# Fitting a helical minibinder to a bacterial glyoxalase-family protein

A surface that mixes greasy and polar groups asks two things of a binder: cover the first, and offer hydrogen bonds to the second in exchange for the water they lose. Our target, a bacterial glyoxalase/bleomycin resistance protein/dioxygenase, presents such a surface, with methionine and aromatic side chains lying among amides on its strands and loops.

Target sequence: MASRIPAGFHTLTPYIVVDDAKAAIELYKAAFGAEVTSLANTPDGKVMNAQLKIGDSMLMLNDEFPEHGVVGPKKIGGTAVTLHMYVEDVDAAWERAVAAGLEVGFPLADQFWGDRYGQLKDSFGHSWSMASKLQG

Starting binder: NKEFEEFYTEAEKELKKAVKRLRRSGKGGLIKELRRKVFRIQRAVAVAANLAKDEKEKKEIIAELGLKAVKKLFS

Modelled complex:
Amino acid sequence: MASRIPAGFHTLTPYIVVDDAKAAIELYKAAFGAEVTSLANTPDGKVMNAQLKIGDSMLMLNDEFPEHGVVGPKKIGGTAVTLHMYVEDVDAAWERAVAAGLEVGFPLADQFWGDRYGQLKDSFGHSWSMASKLQG
Amino acid sequence: NKEFEEFYTEAEKELKKAVKRLRRSGKGGLIKELRRKVFRIQRAVAVAANLAKDEKEKKEIIAELGLKAVKKLFS
């Protein structure tokens, strides 16, 4: 029986708000190897829905629409969500993300709980973390 | 994605009319929630249209479901 989940999606998909979706798309392409799979714009060029494939996962995002009460982390004054990524090679992923301009929040290092782990923040106010499990 | 842009514009026009009616009738307190409901429909339509299998399904989602849903909010 064919799945009712669209190809490339899983049960959970983050759907974030940013104050400049075109810029965020370019940043996430450079930082995370994101691939844009779909895009829907308003007539004035704001992004209503962008779908980005990052590894095996999907991220959705839209621009702010303050007239509808839709704002991102910078206008809220923070966020309670961290977008955590487990990757096969966190050193390579980290180097790419930092080179693309993400701000280091917690430097990449081996942690006592068994991950090589670090935290990044993007210029849209979203929080990211990356890890690979330590081998043996 | 001209069909979605036209839908968005029409939904915003209807919202503007509804906001004026609510203000004139002293029901301005409902405006914030109405704006949120309209946006939720607009965004859901954008997601569904982006996942449509072909142009026919996309047009059905936008014209049949999206516009009907927005108009129902103002009933």

All structures and binding effects here are computed predictions, with no experimental measurements behind them.

The binder has 75 residues in three helices, the first two of which contact the target. Each step makes one or more substitutions in the parent sequence, the best design so far, and is judged against it.

## Step 1: E3I/V47I/E60K

The binder's V47, on helix 2, rests against target Y15 and N49, while E3 and E60 make no lasting contact. Predicted binding is essentially unchanged, and the parent stays.

I47 keeps the same partners, suggesting room for an extra carbon. Elsewhere, binder F4 reaches target A40, while binder E12 and R35 lose their hydrogen bonds to target H68 and binder R43 leaves target Y15.

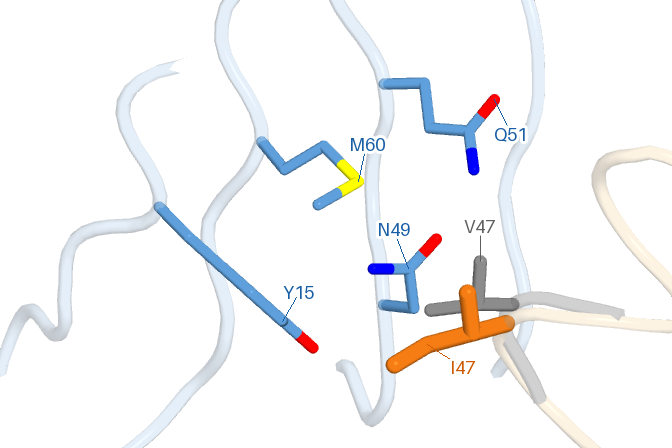
V47I beside target Y15, N49, Q51 and M60, with the old side chain in gray, the new one in orange and target residues in blue. In every panel, a dashed line is a polar contact in that particular model; the discussion ignores those that don't recur across predictions.

## Step 2: A46L

Binder A46, on helix 2, sets its methyl group against target M48. The predicted effect is strongly negative, and the substitution is dropped.

The complex can no longer be modelled reliably. The likely explanation is that the helix lies too close to the target here to admit leucine.

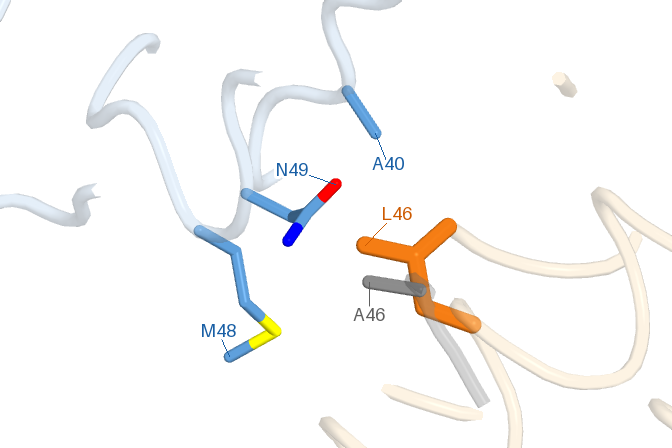
A46L with target A40, M48 and N49.

## Step 3: R35E/F39V/R43A

Along binder helix 2, R35 makes a backbone hydrogen bond with target H68, F39 nestles among target M48, F65, H68 and V70, and R43 leans on target Y15. The variant is a far poorer predicted binder and is discarded.

No dependable binding arrangement emerges. Shrinking two neighboring side chains may remove too much contact surface, although the simultaneous charge reversal prevents assigning blame.

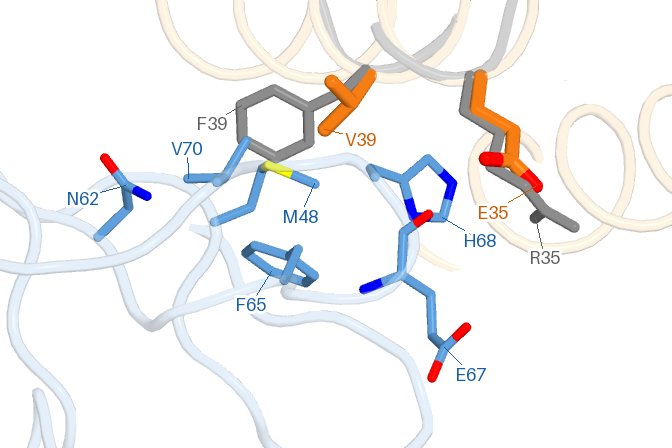
F39V and R35E with target M48, F65, H68 and V70.

## Step 4: L15S/V38L/R43I

In the binder, L15 of helix 1 grazes target H68, V38 has no regular partner, and R43 lies against target Y15. Expected affinity holds about level, so the parent remains.

S15 is out of contact, L38 brushes target H68, and I43 touches target Y15, M48 and N62. Arginine is evidently replaceable in this combination, perhaps because isoleucine stands in for its hydrocarbon stem.

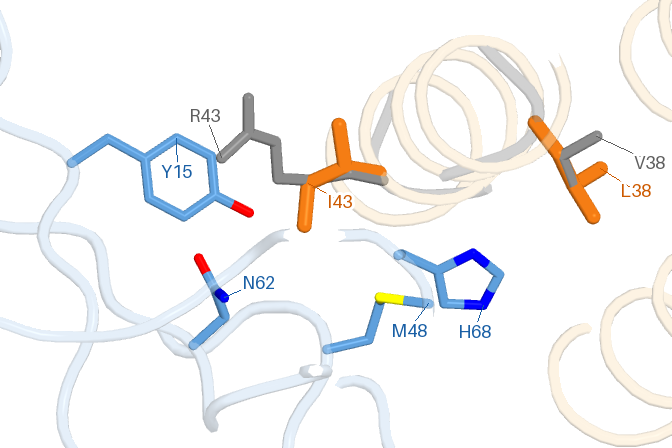
R43I and V38L with target Y15, M48, N62 and H68.

## Step 5: Y8H/R43V/V47Q

Binder Y8, on helix 1, covers target T42, P43 and M48. Binder R43 and V47 both meet target Y15, and V47 also touches target N49. Together the substitutions are expected to reduce affinity sharply, and none is kept.

The model cannot place this binder with confidence. Histidine and glutamine bring polar atoms to largely nonpolar contacts, a plausible cost, but no single change is isolated.

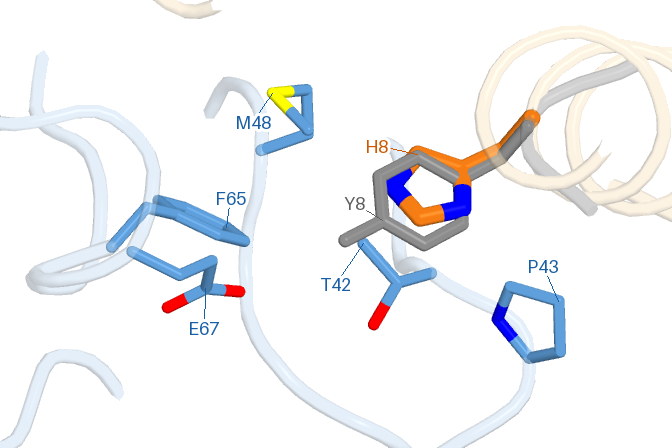
Y8H with target T42, P43 and M48.

## Step 6: Y8V/V38L/A46L

Binder Y8 spans target T42, P43 and M48, A46 also meets that methionine, and V38 has no stable contact. The predicted effect is again strongly negative, leaving the parent in place.

There is no trustworthy complex to inspect. A46L did as much alone in step 2, so this result says little about losing the tyrosine ring.

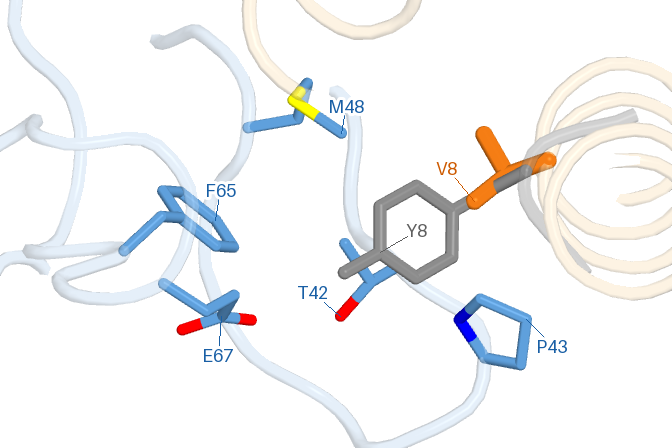
Y8V with target T42, P43 and M48.

## Step 7: E5L/E12K/F39E

On binder helix 1, E5 lies against target T42 and P43, and E12 hydrogen-bonds to target H68. On helix 2, F39 occupies the patch around target M48, F65 and V70. This is a much poorer predicted binder, and it is set aside.

Its position on the target is unresolved. Burying a carboxylate among greasy side chains is costly, which makes F39E a suspect, though the other substitutions may contribute.

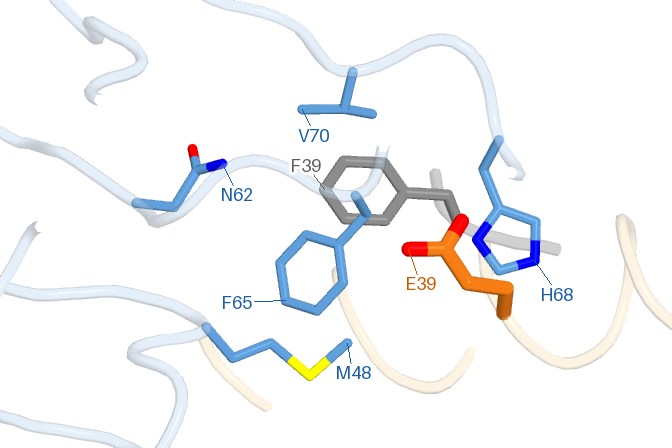
F39E with target M48, F65, H68 and V70.

## Step 8: R36L/V47T/N50S

On binder helix 2, R36 skims target H68, V47 contacts target Y15 and N49, and N50 touches target S38 while hydrogen-bonding to target N49. Predicted affinity falls steeply, and the parent stands.

No convincing complex forms in the model. Serine may be too short for asparagine's hydrogen bond, and threonine puts a hydroxyl into a nonpolar contact, but these effects cannot be separated.

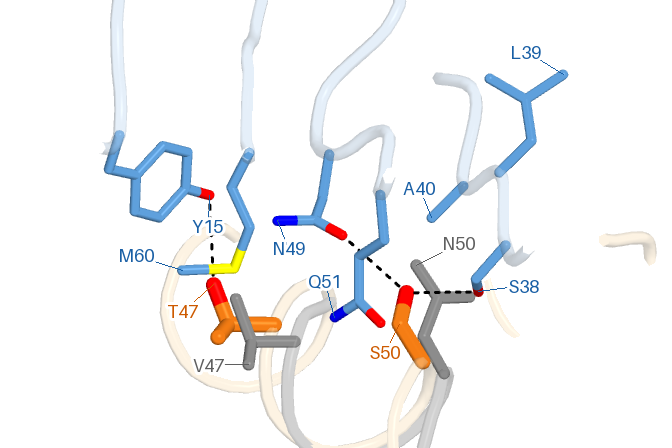
N50S and V47T with target Y15, S38 and N49.

## Step 9: E5L

Here binder E5, which rests on the target loop at T42 and P43, is replaced alone. The substitution is expected to reduce affinity and is not adopted.

L5 touches the same residues, while neighboring binder F4 loses target N41. Helix 1 may shift a little, or glutamate may better suit a partly exposed position. The loss is milder than in step 7, so E5L alone does not explain that result.

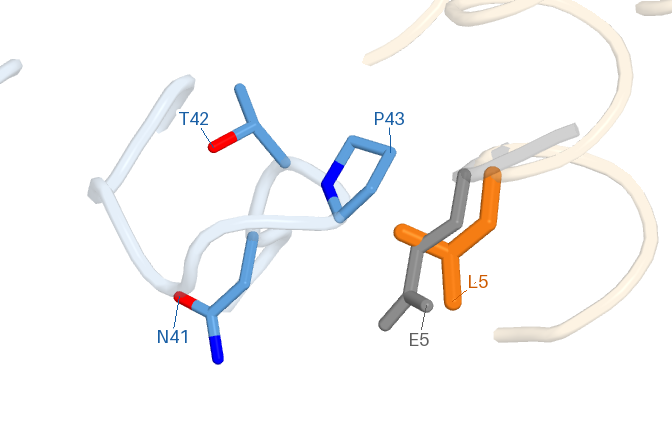
E5L with target N41, T42 and P43.

## Step 10: F39P

Binder F39 sits within helix 2, its ring against target M48, F65, H68 and V70. The predicted effect is large and negative, so phenylalanine stays.

The binder has no reliable placement. Besides removing the ring, proline lacks the backbone NH that a helix needs, so the damage may be to the binder's own shape.

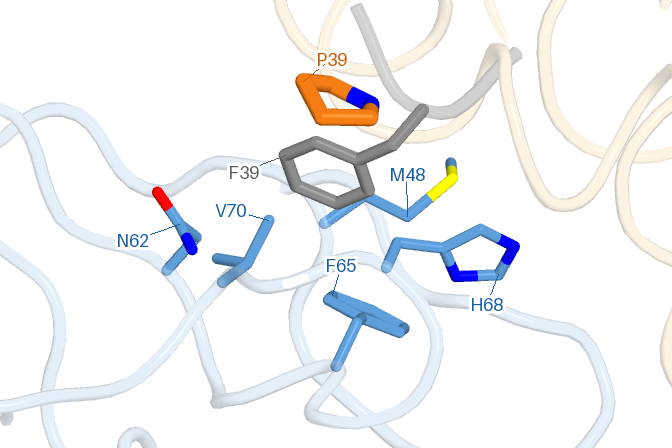
F39P with target M48, F65, H68 and V70.

## Step 11: L15V/R35E/N50D

Binder L15 brushes target H68, R35 makes a backbone hydrogen bond to it, and N50 engages target S38 and N49. The result is a poorer predicted binder, which is not carried forward.

D50 keeps both partners and adds a backbone hydrogen bond with target S38. However, V15 loses contact, E35 only grazes target H68, and binder E12 and R43 release target H68 and Y15, respectively. Binder F4 gains target A40. Similar shifts were harmless in step 1, so the added negative charge may be the cost.

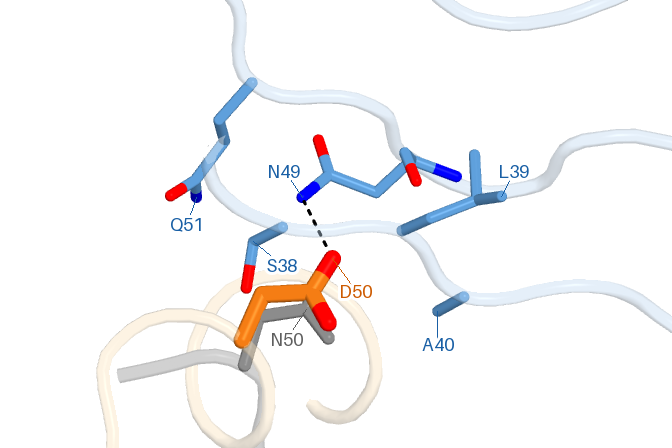
N50D with target S38, L39, A40 and N49.

## Step 12: N1S/F39V/R43Q

The binder's terminal N1 has no persistent contact, F39 meets target M48, F65, H68 and V70, and R43 meets target Y15. The predicted effect is neutral, and the parent is retained.

S1 stays free, and V39 holds only target H68 and V70. Q43 now touches target M48 and hydrogen-bonds to target N62, while binder R35 trades its hydrogen bond for simple contact with target H68. Glutamine may compensate for the missing ring in a way that alanine could not in step 3.

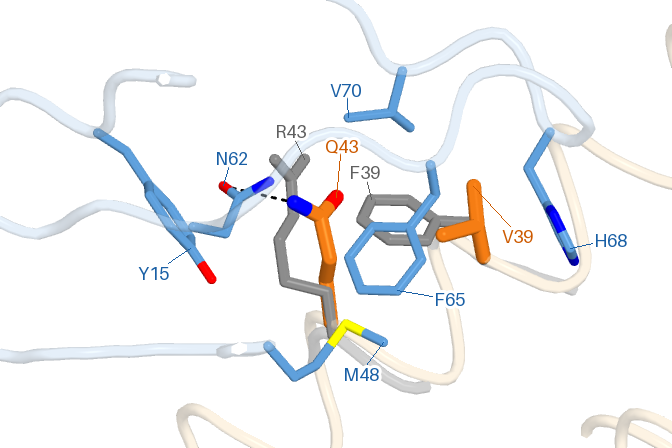
F39V and R43Q with target M48, N62, H68 and V70.

## Step 13: E12G/R35N/F39I

Binder E12 and R35 both hydrogen-bond with target H68, which F39 touches along with target M48, F65 and V70. The combination is expected to reduce affinity and is rejected.

I39 preserves the ring's partners, but G12 makes no contact and N35 merely rests against target H68. Binder R43 also leaves target Y15, and V47 leaves target N49. The lost contacts may matter, as may glycine's tendency to loosen a helix.

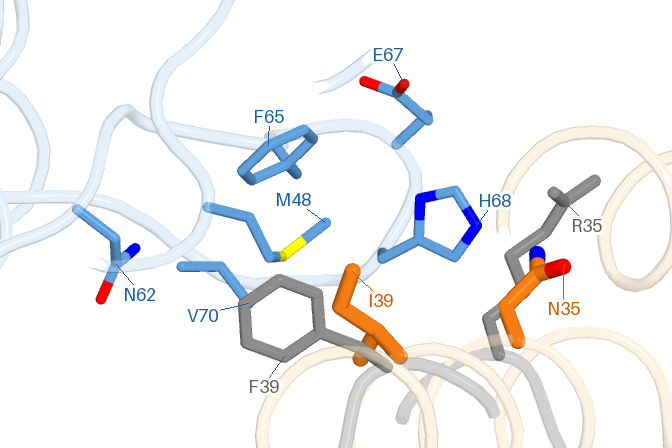
F39I and R35N with target M48, F65, H68 and V70.

## Step 14: N1Y/E12N/R35Y

Binder N1 is unengaged, while E12 and R35 supply hydrogen bonds to target H68. The predicted effect is negative, so the parent continues.

Y1 grazes target L39, N12 loses contact, and Y35 lies against target H68 without a hydrogen bond. Step 1 lost the same bonds at no clear cost, so they are an incomplete explanation. Asparagine's weak helix preference could also contribute.

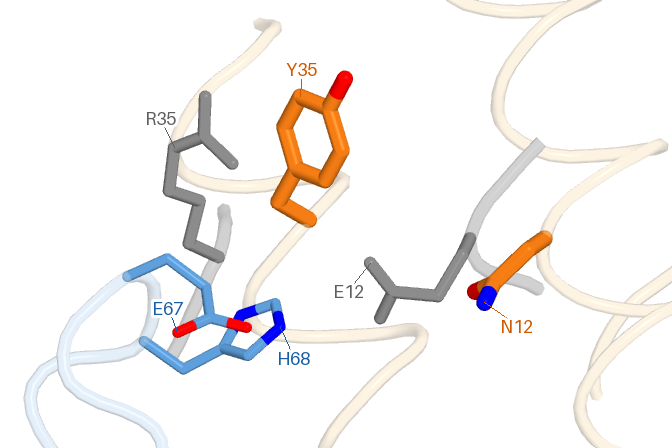
R35Y and E12N with target E67 and H68.

## Step 15: I31V/L51N/K56E

Binder L51, on helix 2, touches target P6 and F9. I31 on the same helix and K56 on helix 3 have no lasting target partners. The variant is a better predicted binder and becomes the parent sequence.

Binder N51 keeps contact with target P6 and hydrogen-bonds to target Q51, a pairing of amides that leucine cannot offer. This is the likeliest source of the gain, but V31 and E56, still out of contact, could help indirectly.

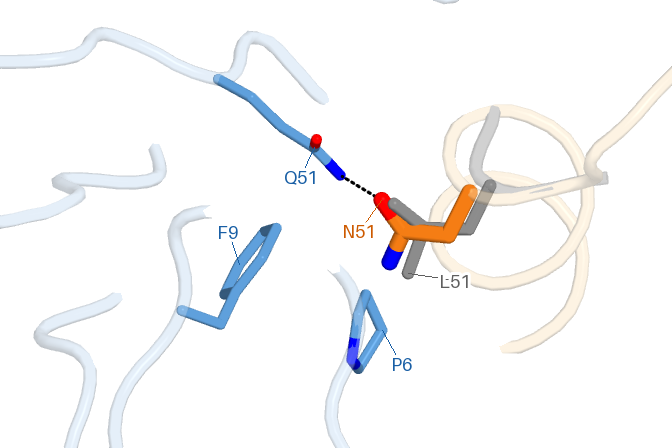
L51N with target P6, F9 and Q51.

## Step 16: Q42Y

Binder Q42, on helix 2, makes only glancing contact with target M48 and H68. Tyrosine is expected to enhance affinity greatly, and this design takes over as parent.

Y42 settles against target M48, probably because a broad aromatic ring suits methionine's polarizable sulfur and nonpolar chain. The interface also adjusts: binder N1 and F4 reach target A40, R43 hydrogen-bonds to the backbone of target Y15, and V47 leaves target N49.

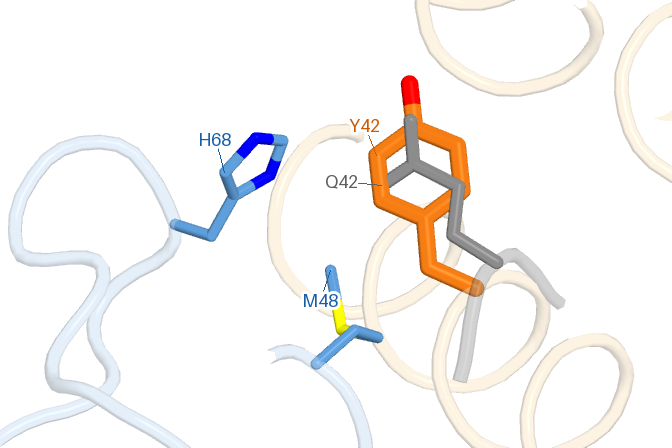
Q42Y with target M48 and H68.

## Step 17: E33S

Binder E33 lies on helix 2 without a regular target partner. Predicted binding hardly moves, and the parent is kept.

S33 is equally uninvolved, suggesting that this charge matters little to the interface.

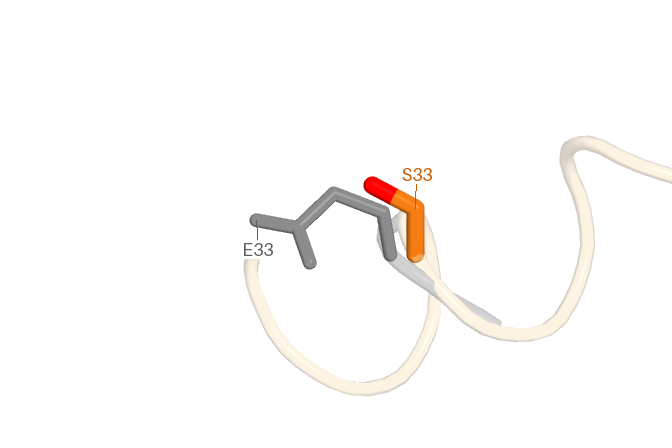
E33S, with no target residue near enough to draw.

## Step 18: E3T/K13R/K27R

Binder E3 and K13 on helix 1, and K27 on helix 2, all lack sustained target contact. No clear change in affinity is predicted, so the substitutions are left behind.

The replacements also stay off the target, and the lysine-to-arginine swaps conserve charge, which probably explains the indifference.

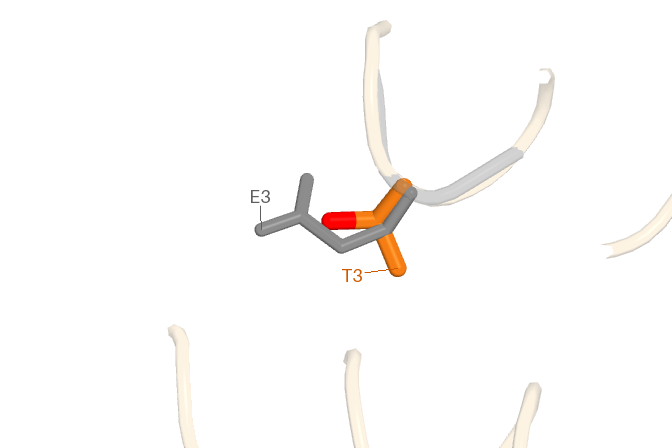
E3T, with no target residue within drawing range.

## Step 19: N1S/K37R/A49I

Binder N1 now touches target A40, whereas K37 and A49 on helix 2 have no consistent partners. The variant is a comparable predicted binder and does not displace the parent.

S1 forms a backbone-to-backbone hydrogen bond with target L39, and R37 and I49 remain uninvolved. Binder Y42 gains target H68 as E12 loses its bond there, so the changes may roughly cancel.

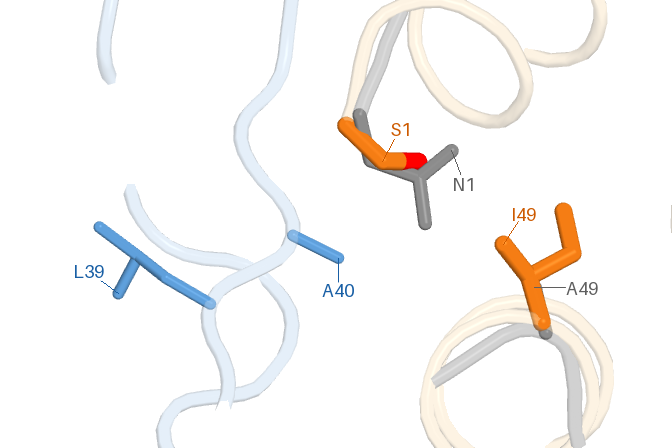
N1S and A49I with target L39 and A40.

## What this target wants

The best design is the one from step 16, carrying I31V/Q42Y/L51N/K56E. It is a far better predicted binder than the starting sequence, with a confidently modelled interface.

Final binder: NKEFEEFYTEAEKELKKAVKRLRRSGKGGLVKELRRKVFRIYRAVAVAANNAKDEEEKKEIIAELGLKAVKKLFS

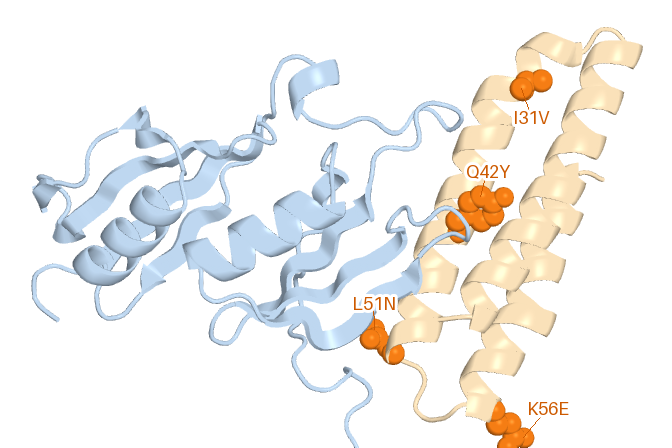
The final complex, with the target in pale blue, the binder in pale orange and side chains that differ from the start as orange spheres.

The predictions favor surrounding target M48 with aromatic side chains, at binder F4, Y8, F39 and Y42, while keeping binder A46 small. The clearest evidence is for Y42 and A46, where substitutions were made alone. Binder position 39 suits a hydrophobic residue facing target F65 and V70, and position 47 accepts valine or isoleucine against target Y15.

Around this center, the predictions favor polar partners: binder N50 for target N49, N51 for target Q51, and R43 for target N62 and the Y15 backbone. Glutamine or isoleucine at 43 is tolerated in particular combinations. Binder E5 is preferred to leucine beside target P43. E12 and R35 are reasonable to keep near target H68, although their hydrogen bonds appear dispensable in some variants.

The models argue against leucine at binder position 46 and proline at 39. Less certainly, since they come from combined substitutions, the predictions also disfavor a charge at 39, polar residues at 47, a smaller side chain at 8, and shrinking 39 and 43 together without a compensating contact.